The target is an Hpt domain protein from Pirellulaceae.

Target sequence: MNETQKARFSEALSRLAGDEEMLLILADIAIEDLPPMVVHLSEQLADDELTSAAATAHAMKGLLSSFETGTPTSELQALINAARSGNTSEAQALYTKTKPAIEQLLAEIETLVQNNQPS

Starting nanobody sequence: QLQLVESGGGLVQAGGSLRLSCTASGSARIMGWFRQGPGKEREFVASINWGGDRIYYVDSVKGRFTISRDNAKNTLYLQMNSLKSEDTAVYYCAAFERIGYQIYVHWGKGTRVTVSS

Here is the predicted structure of the unmutated complex.
């Protein structure tokens, strides 16, 4: 990992005792699993499937927490709570607000995998 | 419960080669090798995804070790060439699995590799 990436993910690396290769393994899982979850959450909220939406958001939060425990990952908790309370409008609004930052974090994780592959 | 059984460890002279195998009781998307040397913490050696197109090595083994897998047999391999005394360790097979919101690591019991001068 380059110095910019190490700075960006310094807390995640600290939780792994500095194991950069373990973080890359977790990133490899995340880049495969997260993109469908991002799409599914939008669809579930649009279809008023709040139980499924809460489960998807919870899985997204868990995977993203390997890389970032603060914003935007932490904001998924309010979305989970709104979905579990039956509040579709609030859950939709929270996701619309948070989704661009989640997509940015996912792009940073994708860059980890791309920049650290053997040629 | 996914079970992992390693084989192929042994005593080898420096500069020699060994091939480690790990048979899994089921499929796993990412598999890897870790090792624990005398008085050291367990460290990453290599990993491979299911398709074989994303492979990682720790720097100290690049160019000497080759990870591969046979998905039809649920078997992971580590070809170890140009072995050095610092490669002496117990080598552990690992499989990575996502269950719900968590990533779990399944470990084998390990196979011992001793590299003598």
């Amino acid at each position: 990992m380059n110095e910019t990436q190490k700075a960006r993910f310094s807390e995640a690396l600290s939780r792994l005792a500095g194991d950069e290769e373990m973080l890359l393994i977790l990133a490899d899982i995340a880049i495969e699993d997260l993109p469908p979850m991002v799409v599914h959450l939008s669809e579930q909220l649009a279809d008023d499937e709040l139980t499924s939406a809460a489960a998807t958001a919870h899985a997204m939060k868990g995977l993203l927490s390997s890389f970032e425990t603060g914003t935007p990952t932490s904001e998924l908790q309010a979305l989970i709570n709104a979905a579990r309370s039956g509040n579709t409008s609030e859950a939709q609004a929270l996701y619309t607000k948070t989704k661009p930052a989640i997509e940015q974090l996912l792009a940073e994780i994708e860059t980890l995998v791309q920049n650290n592959q053997p040629s | 419960q996914l079970q992992l059984v390693e084989s192929g460890g042994g005593l080898v002279q420096a500069g020699g080669s060994l091939r480690l195998s790990c048979t899994a009781s089921g499929s796993a998307r990412i598999m890897g090798w870790f090792r624990q040397g005398p008085g050291k913490e367990r460290e990453f050696v290599a990993s491979i995804n299911w398709g074989g197109d994303r492979i990682y090595y720790v720097d100290s083994v690049k160019g000497r070790f080759t990870i591969s897998r046979d998905n039809a047999k649920n078997t992971l391999y580590l070809q170890m060439n140009s072995l050095k005394s610092e490669d002496t360790a117990v080598y552990y097979c690992a499989a990575f699995e996502r269950i719900g919101y968590q990533i779990y690591v399944h470990w084998g019991k390990g196979t011992r590799v001793t590299v003598s001068s």

Every structure here is computed, and each reported effect rests on a model's assessment of the interface rather than on a measurement.

## Candidate 1

Does the S47F+I103D variant hold onto the target as well as the starting design?

Prediction: No, it holds on far less well. Originally, binder Ser47 rests against target Ile25, and binder Ile103 sits among target Leu26, Ile29 and Leu63. The variant cannot be placed reliably. A charge in that oily patch is probably costly, though the bulky phenylalanine may also crowd Ile25.

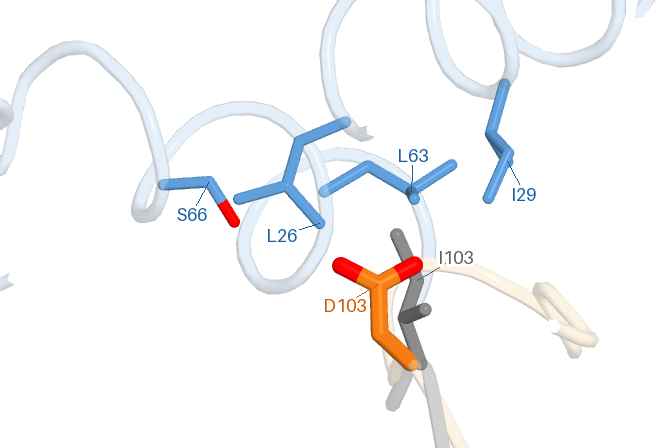
I103D laid onto the earlier pose, with the old side chain gray, the new one orange, and target Leu26, Ile29, Leu63 and Ser66 blue. The close-ups each come from a single predicted structure, whose polar contacts are dashed; the text goes by what most predictions agree on, which may be fewer bonds.

## Candidate 2

Can R29N+I103V out-bind the starting design?

Prediction: No, it falls far short. Binder Arg29 forms salt bridges with target Glu32 and Asp33 beforehand, and no dependable arrangement emerges afterward. Asparagine may be too short to reach those acids, while valine trims the hydrophobic side chain at binder position 103. This pairing cannot separate their effects.

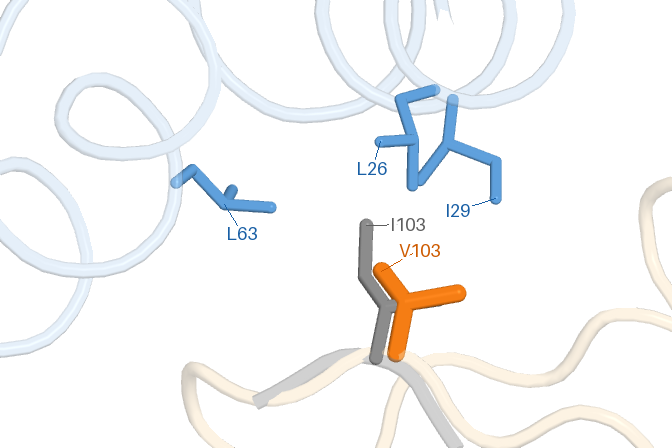
I103V beside target Leu26, Ile29 and Leu63.

## Candidate 3

What is the effect of R29F+R54L on binding?

Prediction: Negative, and strongly so. Both binder arginines pair with target acids, Arg29 with Glu32 and Asp33, and Arg54 with Asp28. Their hydrophobic replacements offer neither charge nor side-chain hydrogen bonds, which may be why the model finds no convincing fit.

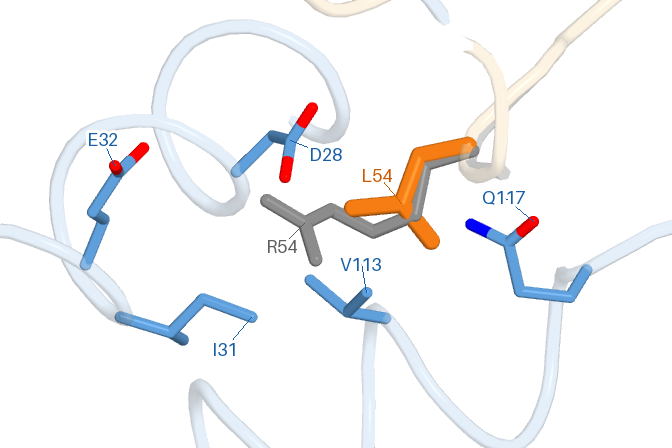
R54L laid onto the earlier pose, near target Asp28, Glu32 and Gln117.

## Candidate 4

How would you summarise the binding consequence of R54K+Y101T?

Prediction: Greatly reduced binding. In the starting design, binder Arg54 touches target Asp28 and Gln117, and binder Tyr101 leans on target His58. The variant's contacts are uncertain. Lysine keeps the charge but lacks arginine's broad, flat tip, so shape may matter, although losing the tyrosine could also contribute.

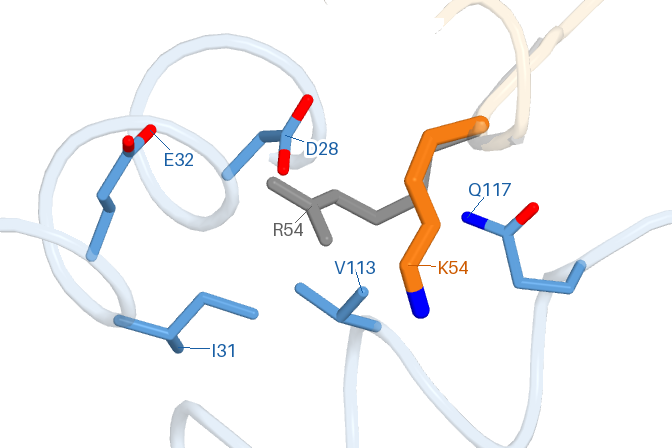
R54K overlaid on the earlier pose, with target Asp28, Val113 and Gln117.

## Candidate 5

With G100D+Y101D, does the nanobody grip the target as well as before?

Prediction: Yes, and even better. Binder Asp101 keeps the contact that tyrosine made with target His58 and adds a hydrogen bond, a natural pairing for a carboxylate and a histidine. Binder Asp100 grazes target Ala59, where glycine had no steady partner. Elsewhere, binder Tyr56 gains packing and a hydrogen bond with target Asp28, and binder Arg98 reaches target Ile29. Neither mutation is isolated here, and both are carried forward.

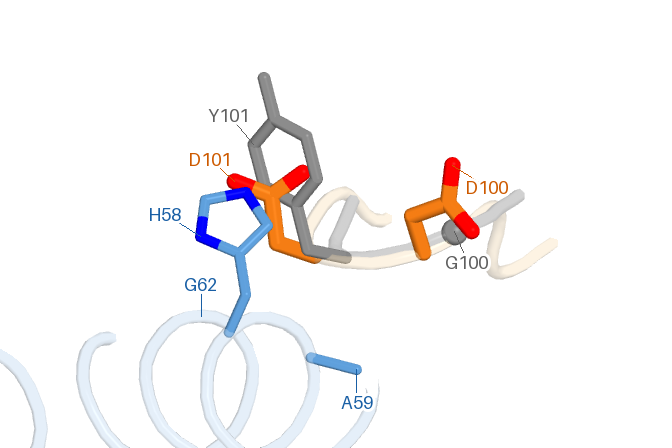
G100D+Y101D beside target His58, Ala59 and Gly62.

## Candidate 6

Can R29N+Y104E bind more tightly than the best design so far?

Prediction: No, it is much weaker. Binder Arg29 pairs with target Asp33 before the change, while binder Tyr104 has no lasting target contact. The new complex is too uncertain to interpret. Asparagine at 29 again accompanies a large loss, but Tyr104 might also support the binder's own loop.

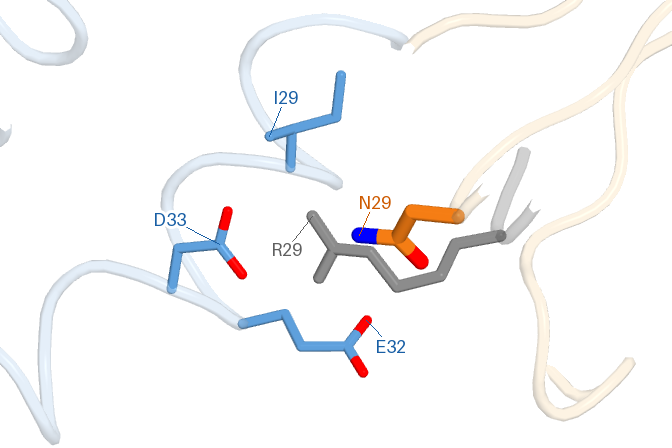
R29N near target Ile29, Glu32 and Asp33.

## Candidate 7

How does Y56W+D101A affect binding?

Prediction: Neutral. Tryptophan at binder position 56 still lies against target Leu24 and Asp28 and now reaches Val113. It trades tyrosine's hydrogen bonds to target Asp28 and Gln117 for bonding to the Asn116 backbone. Binder Ala101 touches target His58 without the hydrogen bond. The changes may each be mild or may cancel, and neither is kept.

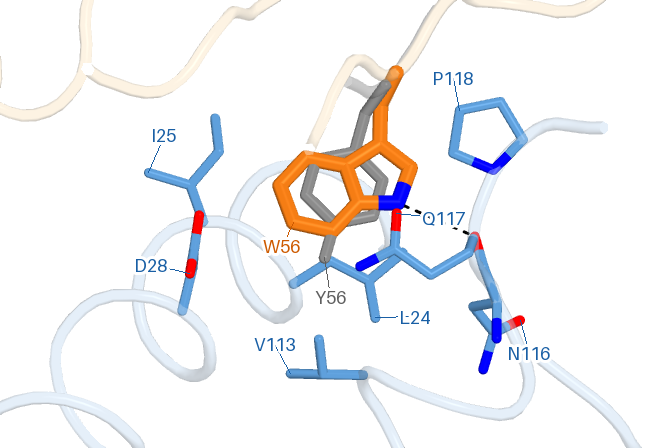
Y56W among target Leu24, Asp28, Val113, Asn116 and Gln117.

## Candidate 8

What does Y56K+F96L mean for binding?

Prediction: Sharply reduced binding. Binder Tyr56 normally covers target Leu24 and Asp28, and binder Phe96 covers target Met22 and Ile25. With both rings gone, the model cannot dock the nanobody with confidence. Broad aromatic faces plausibly suit this helical surface, though either mutation could account for the loss.

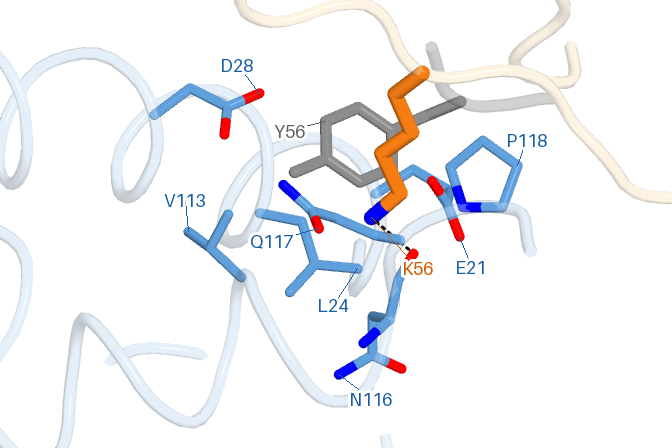
Y56K near target Glu21, Leu24, Asp28 and Gln117.

## Candidate 9

Does I30V+D101Y hold on as well as the best design so far?

Prediction: No, it holds on less well. Binder Val30 keeps isoleucine's contacts with target Ile25 and Ile29. Binder Tyr101 touches target His58 and Gly62 but loses aspartate's hydrogen bond, and binder Tyr56 exchanges target Leu24 and Asp28 for Pro118. This hints that aspartate is preferable at 101, without ruling out a cost from valine.

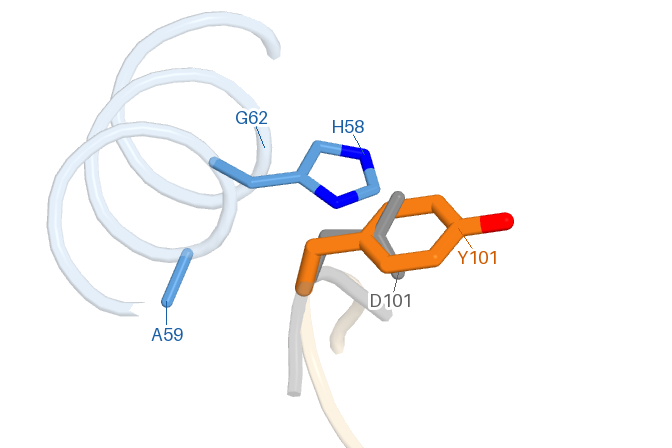
D101Y beside target His58, Ala59 and Gly62.

## Candidate 10

Can F96M+I103L out-bind the best design so far?

Prediction: No, it trails by a wide margin. Binder Phe96 meets target Met22 and Ile25, and binder Ile103 meets target Leu26, Ile29 and Leu63. Both replacements remain hydrophobic, yet no trustworthy complex results. Side-chain shape therefore seems to matter at one or both positions.

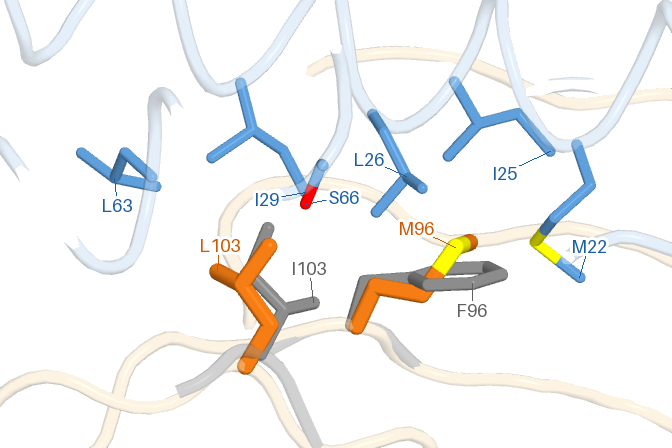
F96M+I103L with target Met22, Ile25, Leu26, Ile29 and Leu63.

## Candidate 11

Which word describes the effect of R29W+R54Q on binding?

Prediction: Negative, by a lot. The mutations remove the salt bridges from binder Arg29 to target Asp33 and from binder Arg54 to target Asp28, and the nanobody's placement becomes unclear. As in candidate 3, withdrawing both positive charges probably leaves this acidic stretch poorly matched.

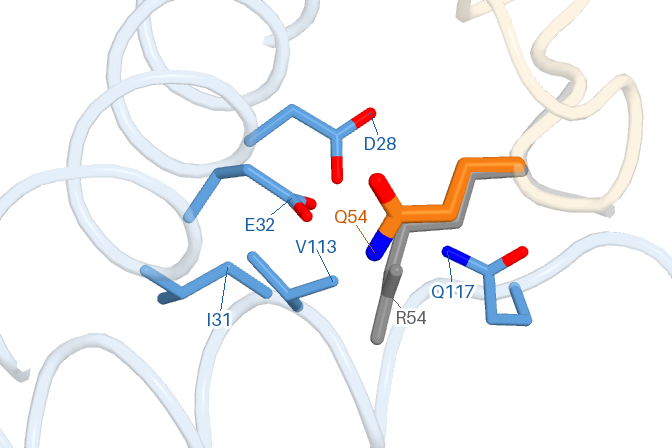
R54Q laid onto the earlier pose, near target Asp28, Val113 and Gln117.

## Candidate 12

How would you sum up binding after R98K+D100F?

Prediction: Much reduced. Binder Arg98 forms a salt bridge with target Asp33 while lying against Ile29 and Leu63, and binder Asp100 only brushes target Ala59. The variant yields no reliable contacts to compare. Lysine may not reproduce arginine's mix of pairing and packing, or phenylalanine may disturb the loop.

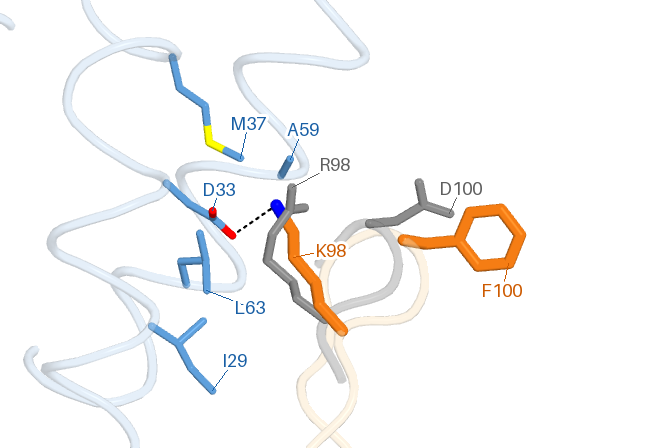
R98K+D100F with target Ile29, Asp33, Ala59 and Leu63.

## Candidate 13

Does the nanobody keep its hold with S47G+W50R?

Prediction: Yes, and the hold improves. Binder Gly47 has only a faint contact with target Ile25, where serine packed, and neither tryptophan nor arginine at binder position 50 steadily touches the target. These local contacts do not explain the gain.

The nanobody may settle differently, since the hydrogen bond to target Gln117 passes from binder Tyr56 to the backbone of binder Ile55. Tyr56 also gains target Ile25, while binder Arg98 leaves target Ile29. Both mutations are carried forward.

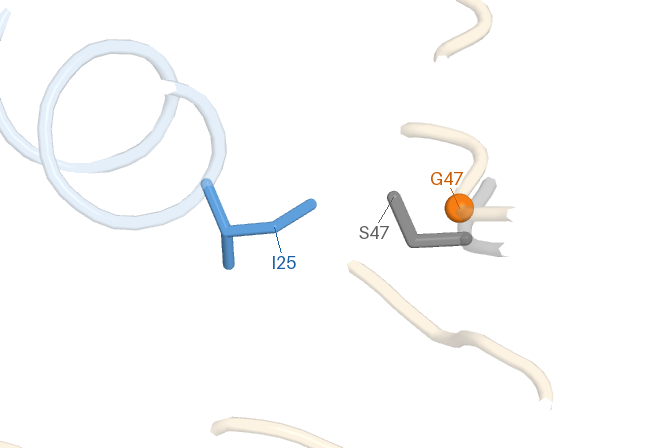
S47G next to target Ile25.

## Candidate 14

Can I30V+G47S beat the best design so far at binding?

Prediction: No, it falls short. Binder Ser47 regains its packing against target Ile25, while binder Val30 keeps target Ile25 and Ile29 but loses Asp28. Binder Arg29, Ile55 and Tyr56 also lose their links to target Glu32, Gln117 and Ile25, respectively. Some gains from candidate 13 are thus undone, suggesting that glycine allows a better fit, although valine may share responsibility.

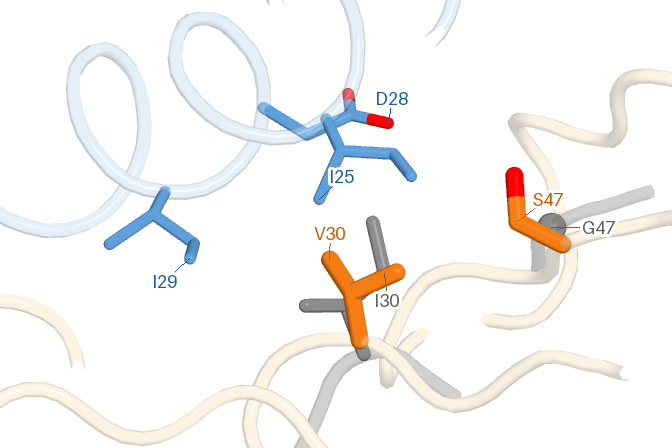
I30V+G47S beside target Ile25, Asp28 and Ile29.

## Candidate 15

What is the effect of R29Q+I30V on binding?

Prediction: Positive. Binder Gln29 replaces arginine's salt bridges to target Glu32 and Asp33 with hydrogen bonds, and it rests against target Ile29. Binder Val30 gives up Ile29 but keeps target Ile25 and Asp28, and binder Tyr56 loses Ile25.

Meanwhile, binder Arg50 gains a salt bridge with Glu32, perhaps making the charge at 29 dispensable. Glutamine is also longer than asparagine, which may help it reach the acids. Both mutations are carried forward, though valine's own contribution is unclear.

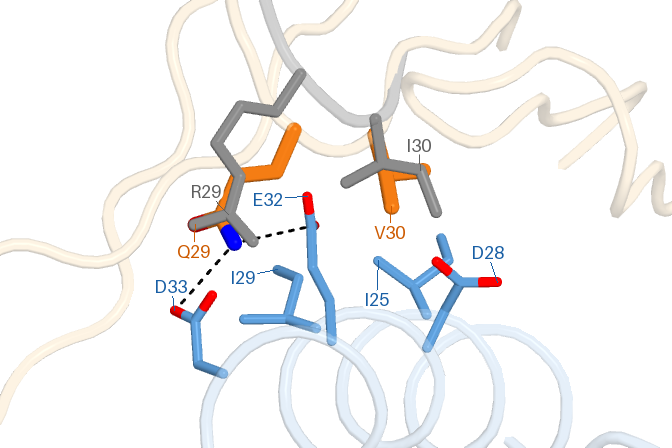
R29Q+I30V with target Ile25, Asp28, Ile29, Glu32 and Asp33.

## Candidate 16

What is the binding consequence of D53T+I103V?

Prediction: Essentially unaltered binding. Binder position 53 skims target Gln117 with either residue. Binder Val103 keeps target Leu26 and Ile29 but loses Leu63, and target Glu32 switches from binder Gln29 and Arg50 to Arg54. Valine's acceptability here points to R29N as the likelier problem in candidate 2, though the surrounding sequence differs. Neither mutation is kept.

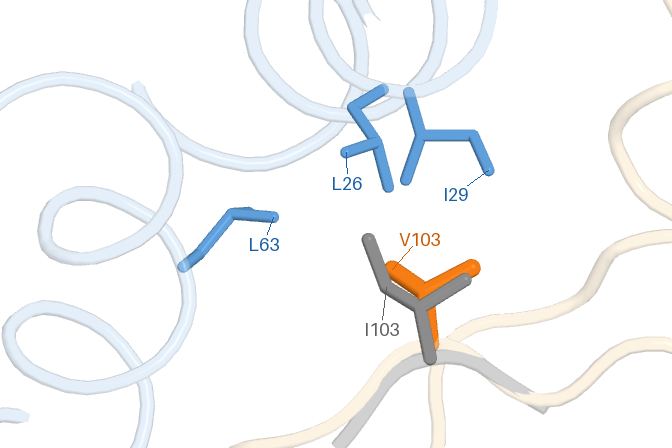
I103V near target Leu26, Ile29 and Leu63.

## What the target wants

The best design overall is candidate 15, which carries R29Q+I30V+S47G+W50R+G100D+Y101D. Its interface is modelled with confidence, and it is predicted to bind far better than the start.

Final sequence: QLQLVESGGGLVQAGGSLRLSCTASGSAQVMGWFRQGPGKEREFVAGINRGGDRIYYVDSVKGRFTISRDNAKNTLYLQMNSLKSEDTAVYYCAAFERIDDQIYVHWGKGTRVTVSS

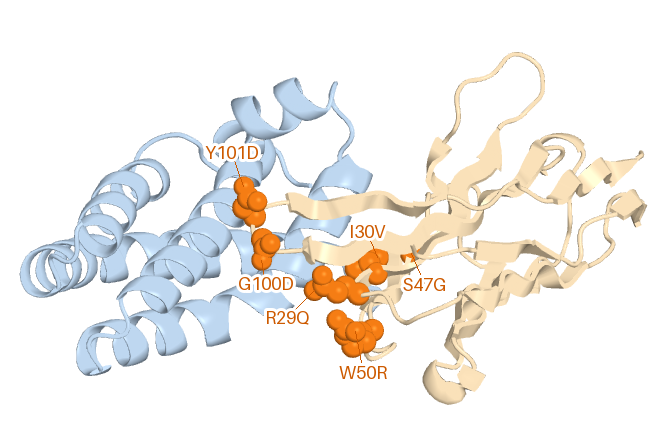
The whole final complex, with the target pale blue, the binder pale orange, and side chains that differ from the start as orange spheres.

The predictions favor well-shaped hydrophobic cover for target Met22, Ile25, Leu26, Ile29 and Leu63. Binder Val30, Phe34, Phe44, Phe96 and Ile103 supply it, and valine appears tolerable at 103. An aromatic residue at binder position 56, tyrosine or possibly tryptophan, suits the surface around target Leu24.

They also favor long, polar partners for the target's acids: binder Arg54 for Asp28, Arg98 for Asp33, Arg50 for Glu32, and Gln29 for both Glu32 and Asp33. Binder Asp101 offers a hydrogen bond to target His58, and Gly47 may leave useful room near target Ile25.

The predictions disfavor asparagine or aromatic rings at binder position 29, bulk at 47, aspartate or leucine at 103, replacing Arg54 or Arg98, and removing the rings at 56 and 96. Because every candidate pairs its mutations, each of these single-position preferences remains an inference.